The target is a LytTR family transcriptional regulator from Bombilactobacillus apium, possibly just one domain of it: MAMTQFLFFETDNRQVQAHTQHEIYQTRLHLYELEQLLPRSFMCISKSTILNLNAIYGIEYTVSSTRITFQETAKQVYVSRKYYQQLRQYLTGGSSL

The starting binder is a nanobody, numbered sequentially rather than by an antibody scheme: QVQLQESGGGLVQAGGSLRLSCAASGSIRVILNSGWYRQAPGKQRELLASIDNEGVAEYADSVKDRFTISRDNAKNTVYLQINSLKPEDTAVYYCNSGILDRSGWIKSYWGQGTQVTVSS

Predicted starting complex, target first:
């Protein structure tokens, strides 16, 4: 069954793009509108990015940010410092991510 | 082109029930979160229930014991069962869905609405 799994949504040149492992889809919806249309597993991780928490494959920590990687793709996104506490609360409340 | 169409409204006595349907048609790849709203004359449109593409539903407190949202992905249809109806439930009921079309665009769509009138 070919089910589309979005990894993240990211703003690019004033337009939001939806990313899967291999494809990119377009929308004119703003990130806040997309939050209303996406499952609760999707969380803003910066002013420009909504992350699918269920798609996280790896997490790499740096001094100023956190890098998120996904399975079977080189795509990656960064969690801004302002949003890191929100993500950390989710991660520490769940298992050993 | 994607379209949403509500149906199932009508005139019903207080205490009665209706089942509203929202059928999506057109070039659809994925239906995302869907919601049912209502708007009475002179009032703001209010969210009643939503359901995501995994089937997880949420309800407004005012209706959670009387209304049930569900979806049938094979028919691209979202339903709202509305029970124990009161005259206060009289309104136009609208559905809203986020949809990824086959052209690769995600957009939000609204139906034209279906009238529900509850007599005392």
């Amino acid at each position: 069954m070919a089910m589309t799994q979005f990894l993240f949504f990211e703003t690019d040149n004033r337009q939001v793009q939806a990313h899967t492992q291999h494809e990119i889809y377009q929308t004119r919806l703003h990130l806040y509108e997309l939050e209303q249309l996406l499952p609760r597993s999707f969380m803003c991780i910066s002013k420009s990015t909504i992350l699918n928490l269920n798609a996280i494959y790896g997490i790499e920590y740096t001094v100023s940010s956190t890098r998120i990687t996904f399975q079977e793709t080189a795509k990656q996104v960064y969690v801004s410092r302002k949003y890191y506490q929100q993500l950390r609360q989710y991660l520490t409340g769940g298992s050993s991510l | 082109q994607v379209q949403l169409q509500e149906s199932g409204g009508g005139l019903v006595q207080a205490g009665g029930s209706l089942r509203l349907s929202c059928a999506a048609s057109g070039s659809i790849r994925v239906i995302l979160n869907s919601g049912w709203y209502r708007q009475a004359p002179g009032k703001q449109r209010e969210l009643l229930a939503s359901i995501d593409n995994e089937g997880v539903a949420e309800y407004a407190d005012s209706v959670k014991d009387r209304f049930t949202i569900s979806r049938d992905n094979a028919k691209n249809t979202v339903y709202l069962q509305i029970n124990s109806l009161k005259p206060e439930d009289t309104a136009v009921y609208y559905c809203n869905s986020g949809i990824l079309d086959r052209s690769g665009w995600i957009k939000s769509y609204w139906g034209q609405g279906t009238q529900v009138t509850v007599s005392s």

The site spans the target's N-terminus, a strand containing Y25 to T27, and a helix ending at L37 that leads into a loop bearing P39 and R40. At the start, the binder's CDR3 hydrogen-bonds along the strand, CDR1 meets the helix end, and CDR2 faces the loop. Structures and binding changes alike are computed, not measured, and reflect how a predictive model judges each variant's interface.

Q: What do the swaps D52F in CDR2 and S108L in CDR3 do?

A: They are expected to enhance affinity, and both are kept. Binder D52 touched only target P39, whereas F52 also covers L37 and L38, a nonpolar patch that plausibly suits a ring better than a charge. Binder S108 rested on target L29, while L108 just grazes L29 and L37. The contacts point toward F52, but this step cannot divide the credit.

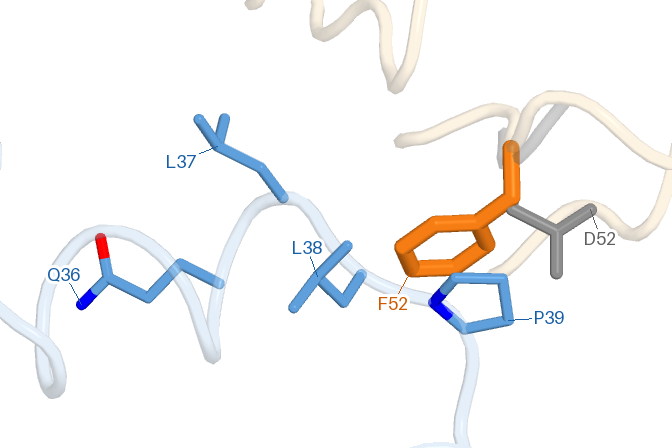
D52F beside target Q36 to P39, with the old side chain gray, the new one orange and target residues blue. Each close-up shows one of several predicted models, with close polar atoms joined by dashes; a bond that most other predictions lack is treated as absent in the text.

Q: What about N33S, in CDR1?

A: This swap is expected to enhance affinity and joins the best design so far. Binder N33 simply lay against target L37. S33 keeps that contact and adds a hydrogen bond to the L37 backbone, probably because its short side chain puts a hydroxyl at a suitable distance.

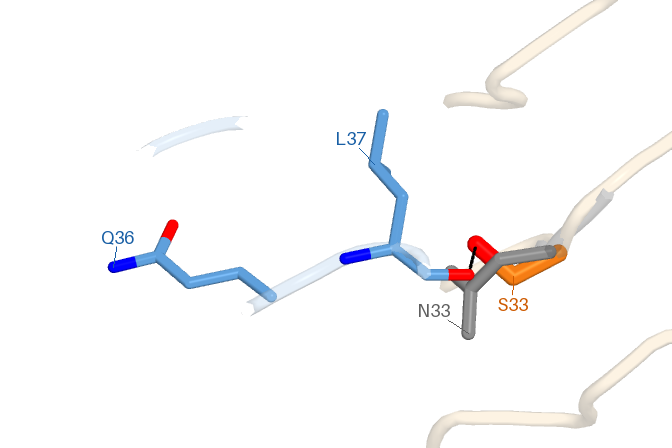
N33S with target Q36 and L37.

Q: How do E54Y in CDR2 and W105F in CDR3 fare?

A: A large reduction in affinity is expected, so neither stays. Binder W105 spread across target Q15, Q26, T27 and R28, but the smaller F105 reaches only Q26. Binder position 54 trades target P39 for M3, and CDR1 loses its contacts with target M1 and M3. The lost tryptophan surface is a likely cost, though either swap could be responsible.

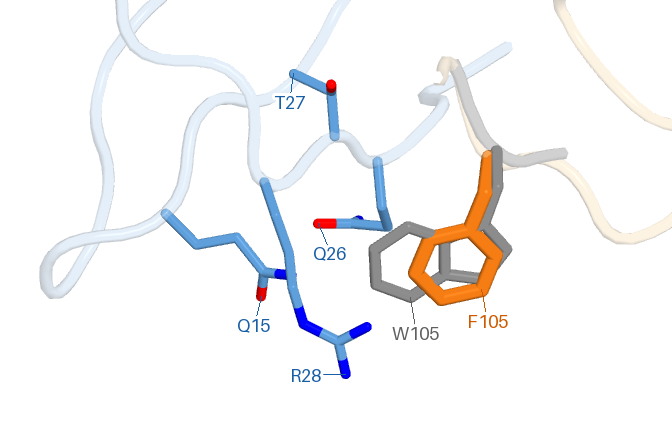
W105F with target Q15, Q26, T27 and R28.

Q: What happens with S33N and F52D, which restore the starting residues?

A: Together they are expected to reduce affinity sharply and are discarded. Binder N33 hydrogen-bonds to the backbone of target Q36 and L37, but D52 retreats to P39, giving up the phenylalanine's hold on L37 and L38. Polar bonds here apparently do not make up for the lost nonpolar packing.

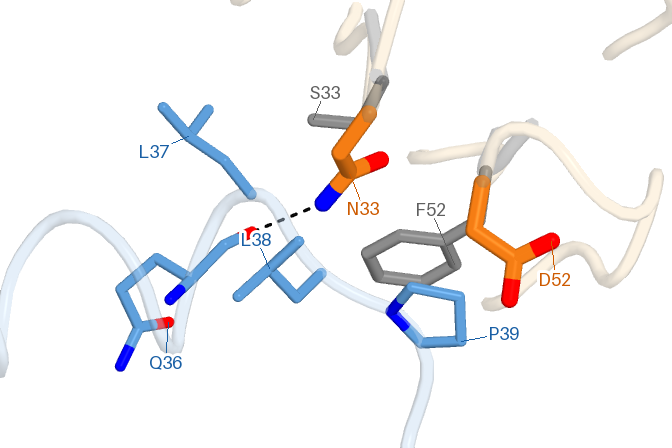
S33N and F52D with target Q36 to P39.

Q: What comes of L32R in CDR1 with K107R in CDR3?

A: Expected affinity is greatly reduced, and the pair is dropped. Binder L32 had nestled against target M3, and K107 only brushed target L29. The variant cannot be placed reliably, so its contacts are unknown. A charge beside the greasy methionine is a plausible problem, but untested alone.

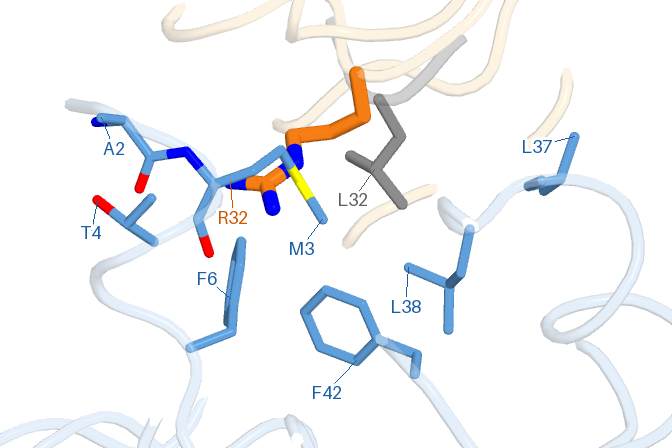
L32R, overlaid on the earlier pose, near target M3, F6 and L38.

Q: And F52L in CDR2 with G104K in CDR3?

A: These swaps are expected to reduce affinity greatly and are not kept. Binder K104 retains the glycine's backbone bond to target Q26, adding a salt bridge to E23 and contact with Y25. Binder L52, however, loses target L37 and L38 and holds only P39. Either the new salt bridge cannot repay that loss, or replacing the flexible glycine has its own cost.

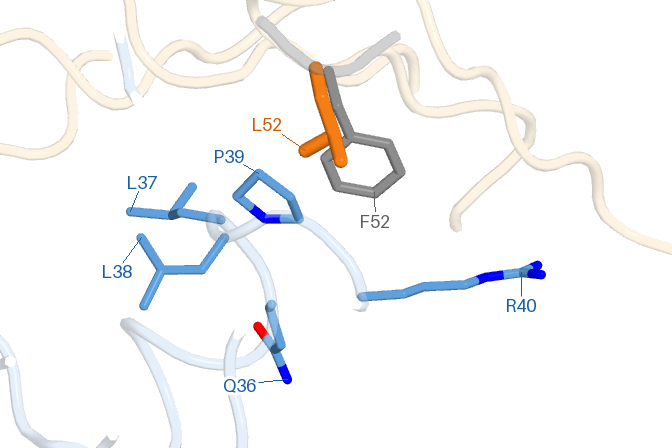
F52L with target Q36 to R40.

Q: What does G98L, in CDR3, do by itself?

A: It is expected to reduce affinity severely, and the best design so far stands. Binder G98 barely reached target L37. Leucine would seem a natural partner for that residue, but the model finds no dependable pose for this variant, leaving no contacts to explain the result.

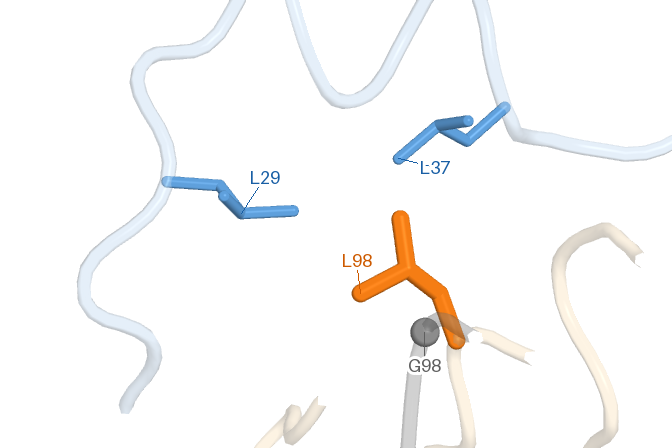
G98L with target L29 and L37.

Q: How does S33P, in CDR1, turn out?

A: A steep reduction in affinity is expected, so serine stays. Binder S33 both touched target L37 and bonded to its backbone. Proline cannot donate a hydrogen bond and also restricts the loop. Either could matter, but the variant's position on the target is too uncertain to tell.

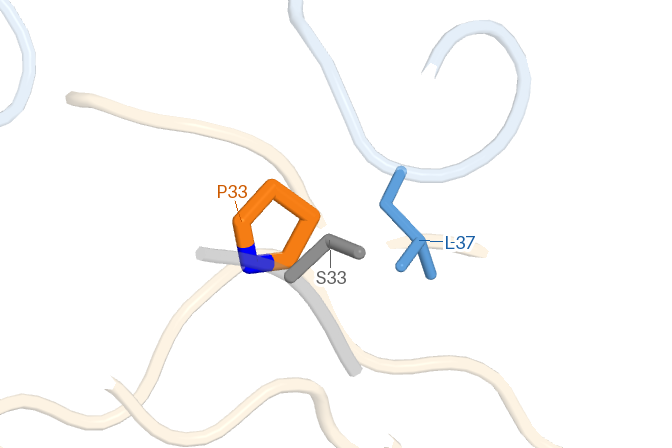
S33P, overlaid on the earlier pose, with target L37.

Q: What is the effect of L32V, in CDR1?

A: The swap is expected to reduce affinity greatly and is set aside. Binder L32 sat against target M3, while V32 finds no lasting partner. The pose shifts, separating binder V30 from target M1 and binder I106 from target T27. Valine is nonpolar too, so the trouble is probably its shorter reach or its branching close to the backbone.

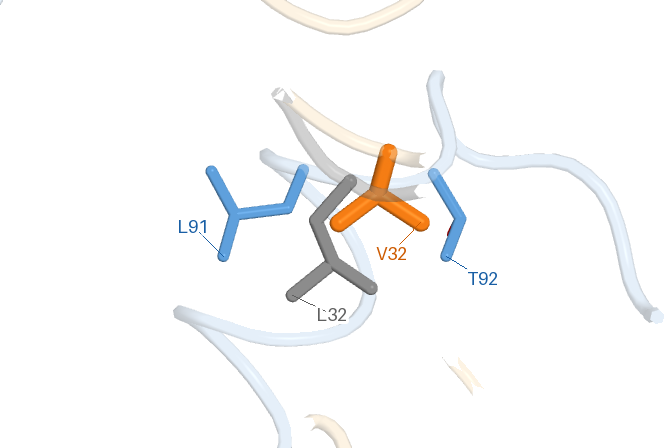
L32V, with the old binder overlaid on the new pose, and target L91 and T92.

Q: What follows from S33G in CDR1 plus W105L in CDR3?

A: Affinity is expected to be much reduced, and both are rejected. Glycine removes the binder hydroxyl at target L37, and leucine lacks the broad ring that covered target Q15 and Q26 to R28. No trustworthy pose emerges, so the two losses cannot be weighed separately.

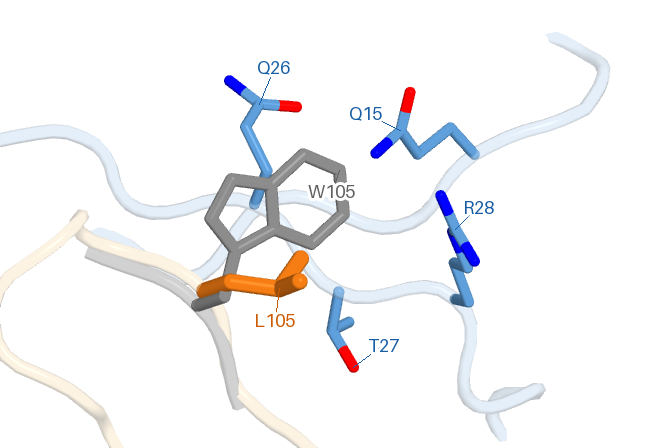
W105L with target Q15, Q26, T27 and R28.

Q: How about V30T and L32F, both in CDR1?

A: The pair is expected to reduce affinity and is not adopted. Binder F32 still meets target M3, as leucine did, but the more polar T30 only skims target M1, where valine had packed. Binder N53 gains a bond to the M1 backbone, and binder E58 settles against target R40. Weaker packing on M1 may outweigh those gains, though the bulkier F32 could contribute.

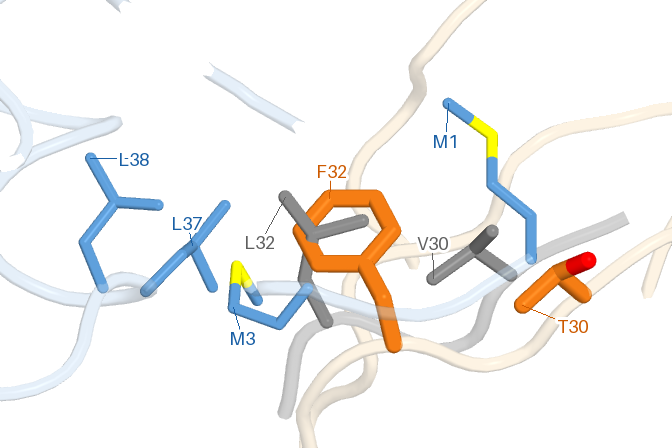
L32F and V30T with target M1, M3, L37 and L38.

Q: What do G98A and L108Y do in CDR3?

A: They are expected to reduce affinity heavily, and neither is retained. Binder G98 lightly touched target L37, and binder L108 lightly touched both L29 and L37. Enlarging two residues beside the same leucine might crowd it, but without a credible pose this is a guess.

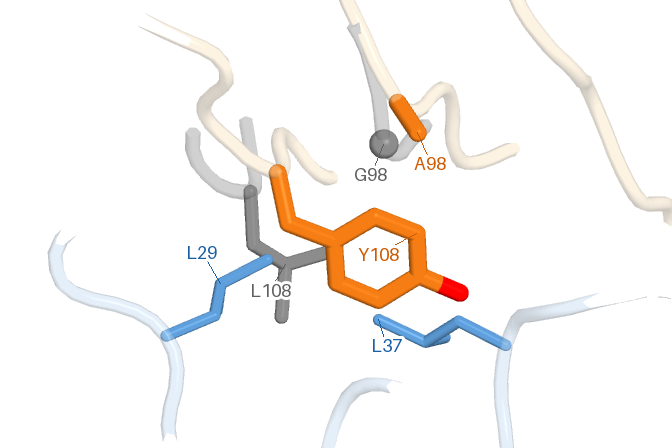
L108Y and G98A with target L29 and L37.

Q: What if V30A in CDR1 accompanies G98L in CDR3?

A: This combination is expected to enhance affinity and becomes the best design so far. Binder L98 now packs against target L37, while binder S33 and F52 cease to. Binder A30 still touches target M1, binder L32 adds target F6, and binder N53 contacts target A2 and bonds to the M1 backbone. G98L alone fared badly in the same background, so its effect depends on V30A. Perhaps the smaller alanine lets the binder settle in a way that accommodates leucine.

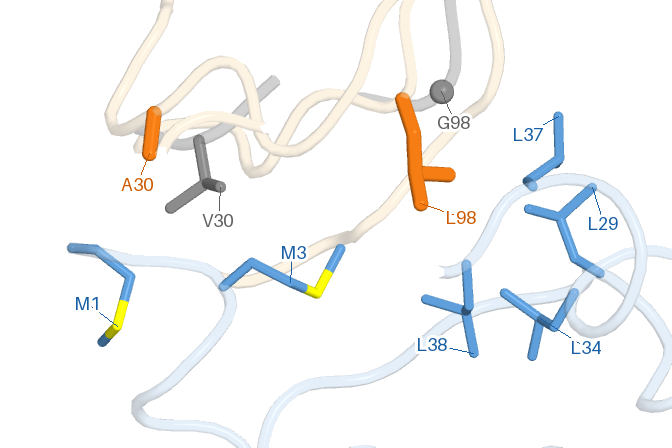
G98L and V30A with target M1, M3, L29 and L37.

Q: How does E58Y, in CDR2, compare with that design?

A: It is expected to reduce affinity drastically, so glutamate remains. Binder E58 lay against target R40 and formed a salt bridge with it. The tyrosine variant yields no convincing pose, which suggests that the charge pairing helps locate the binder and that a neutral ring cannot replace it.

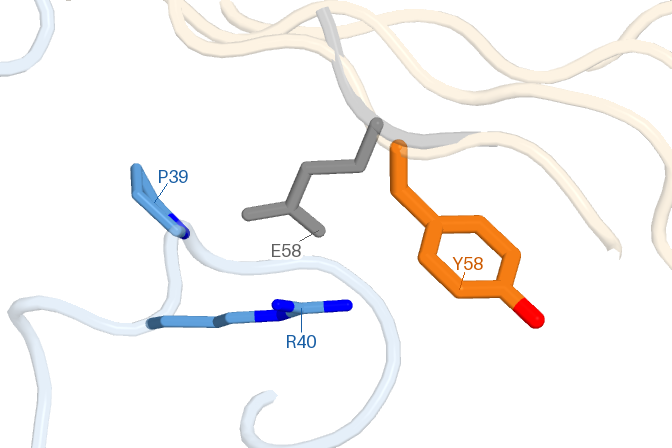
E58Y, overlaid on the earlier pose, with target P39 and R40.

Q: What about two prolines, S33P in CDR1 and F52P in CDR2?

A: Reduced affinity is expected, and both are left out. Binder P33 exchanges serine's bond to the target L37 backbone for contact with L38 and P39, while binder P52 keeps P39 but loses L38. Binder A30 and N53 also give up their contacts with target M1 and A2. Proline at 33 can evidently fit in this setting, but its packing seems not to cover the losses.

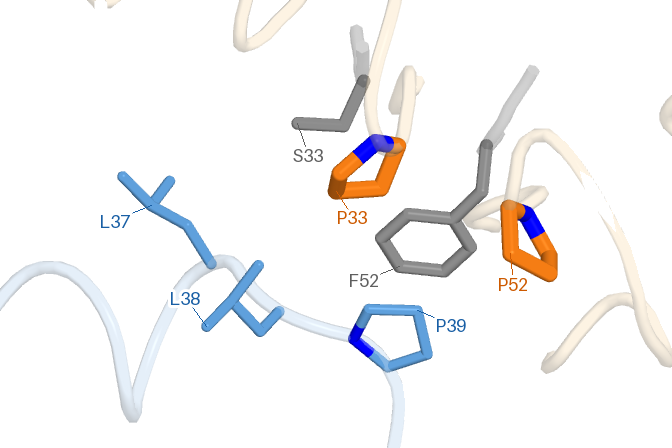
S33P and F52P with target L37, L38 and P39.

Q: What happens when CDR1 takes R29Y and L32Y?

A: The swaps are expected to reduce affinity greatly and go no further. Binder R29 packed on and hydrogen-bonded to target Y25, whereas Y29 turns to target M1. Binder Y32 keeps target F6 but loses M3, and binder N53 loses its bonds to the target's M1 and M3 backbone. The two rings may disturb the fit around the target's N-terminus.

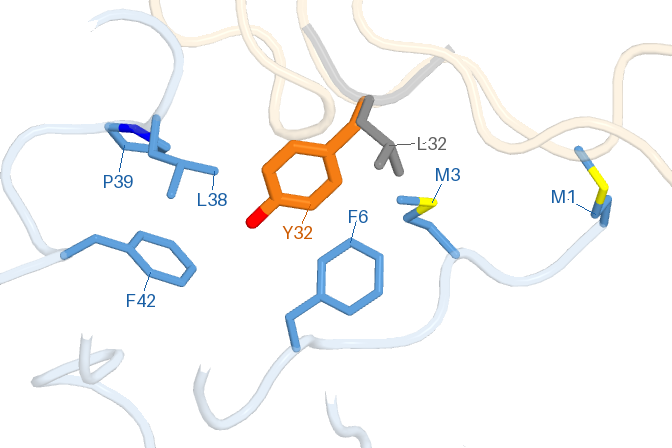
L32Y with target M1, M3 and F6.

Q: How do A30I in CDR1 and F52D in CDR2 fare?

A: Expected affinity is sharply reduced, and the pair is abandoned. Binder A30 had touched target M1, and binder F52 had covered target L38 and P39. The model cannot settle on a pose. Isoleucine restores bulk where alanine seemed to help, and aspartate puts charge on a nonpolar patch, so both are suspects.

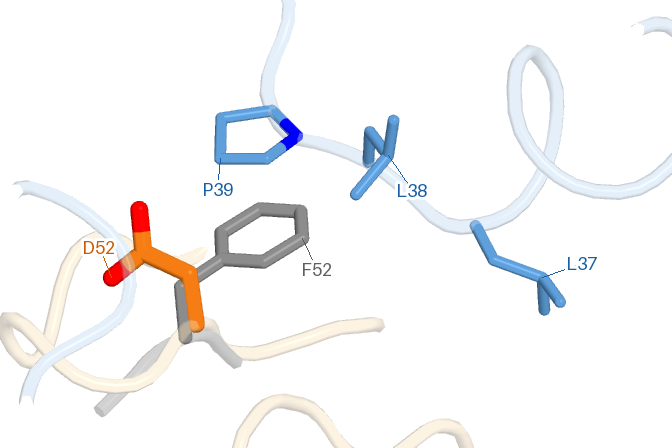
F52D, overlaid on the earlier pose, with target L37, L38 and P39.

Q: What does N96V do at the base of CDR3?

A: It is expected to reduce affinity, so asparagine stays. Binder N96 only grazed target L37, and V96 makes no consistent contact. Binder A30 and L100 both lose target M1, hinting that position 96 acts indirectly by supporting the loops.

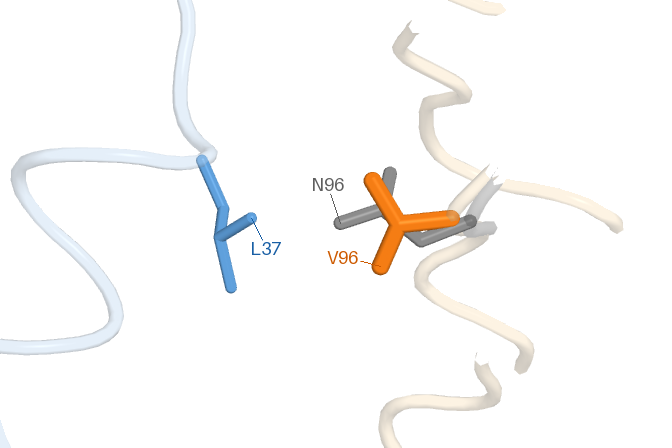
N96V with target L37.

Q: What results from F52L with N53R, both in CDR2?

A: A large reduction in affinity is expected, and neither is kept. Binder L52 retains target P39 but exchanges L38 for F42. Binder N53 had fitted against target A2 and M3 and bonded to the M1 and M3 backbone, whereas the longer R53 bonds to the T4 backbone instead. Binder R29, A30 and E54 also lose packing, suggesting a broadly looser fit.

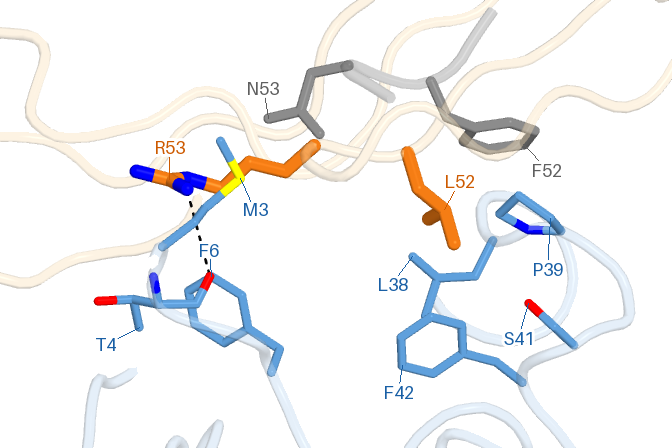
N53R and F52L with target M3, T4, L38, P39 and F42.

The best design overall carries V30A, N33S, D52F, G98L and S108L. It is expected to enhance affinity greatly over the start, and its interface is predicted with confidence: QVQLQESGGGLVQAGGSLRLSCAASGSIRAILSSGWYRQAPGKQRELLASIFNEGVAEYADSVKDRFTISRDNAKNTVYLQINSLKPEDTAVYYCNSLILDRSGWIKLYWGQGTQVTVSS

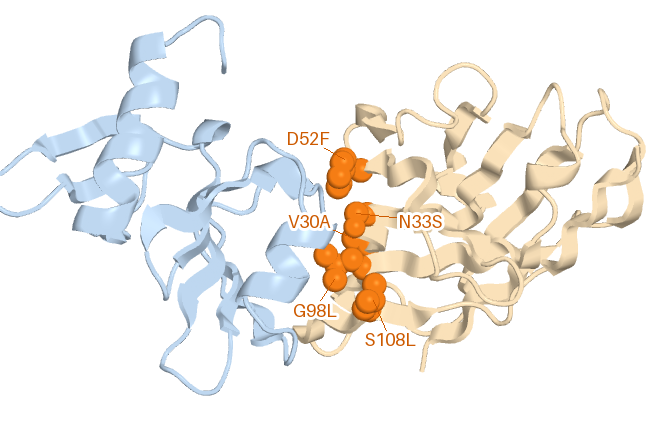
The final complex, with the target pale blue, the binder pale orange and the changed side chains as orange spheres.

Q: What does this target want from a binder?

A: The predictions favor nonpolar cover for target L37 to P39, with phenylalanine at binder position 52 and leucine at 98, the latter only alongside alanine at 30. They favor a small hydrogen-bond donor at 33 for the target L37 backbone, and glutamate at 58 opposite target R40. At the target's N-terminus, they favor binder L32 against M3 and F6, and binder N53 bonding to the backbone. Along the target strand, the preferred design pairs the backbones of binder G104 and I106 with Q26, lays the broad binder W105 across Q15 and Q26 to R28, and sets binder R29 on Y25.

The predictions disfavor shortening binder L32, putting proline at 33, and replacing E58 with tyrosine or N96 with valine. Variants with smaller residues at 52 or 105, or with charged or aromatic ones at 32, also fare poorly, though those swaps always came paired with another.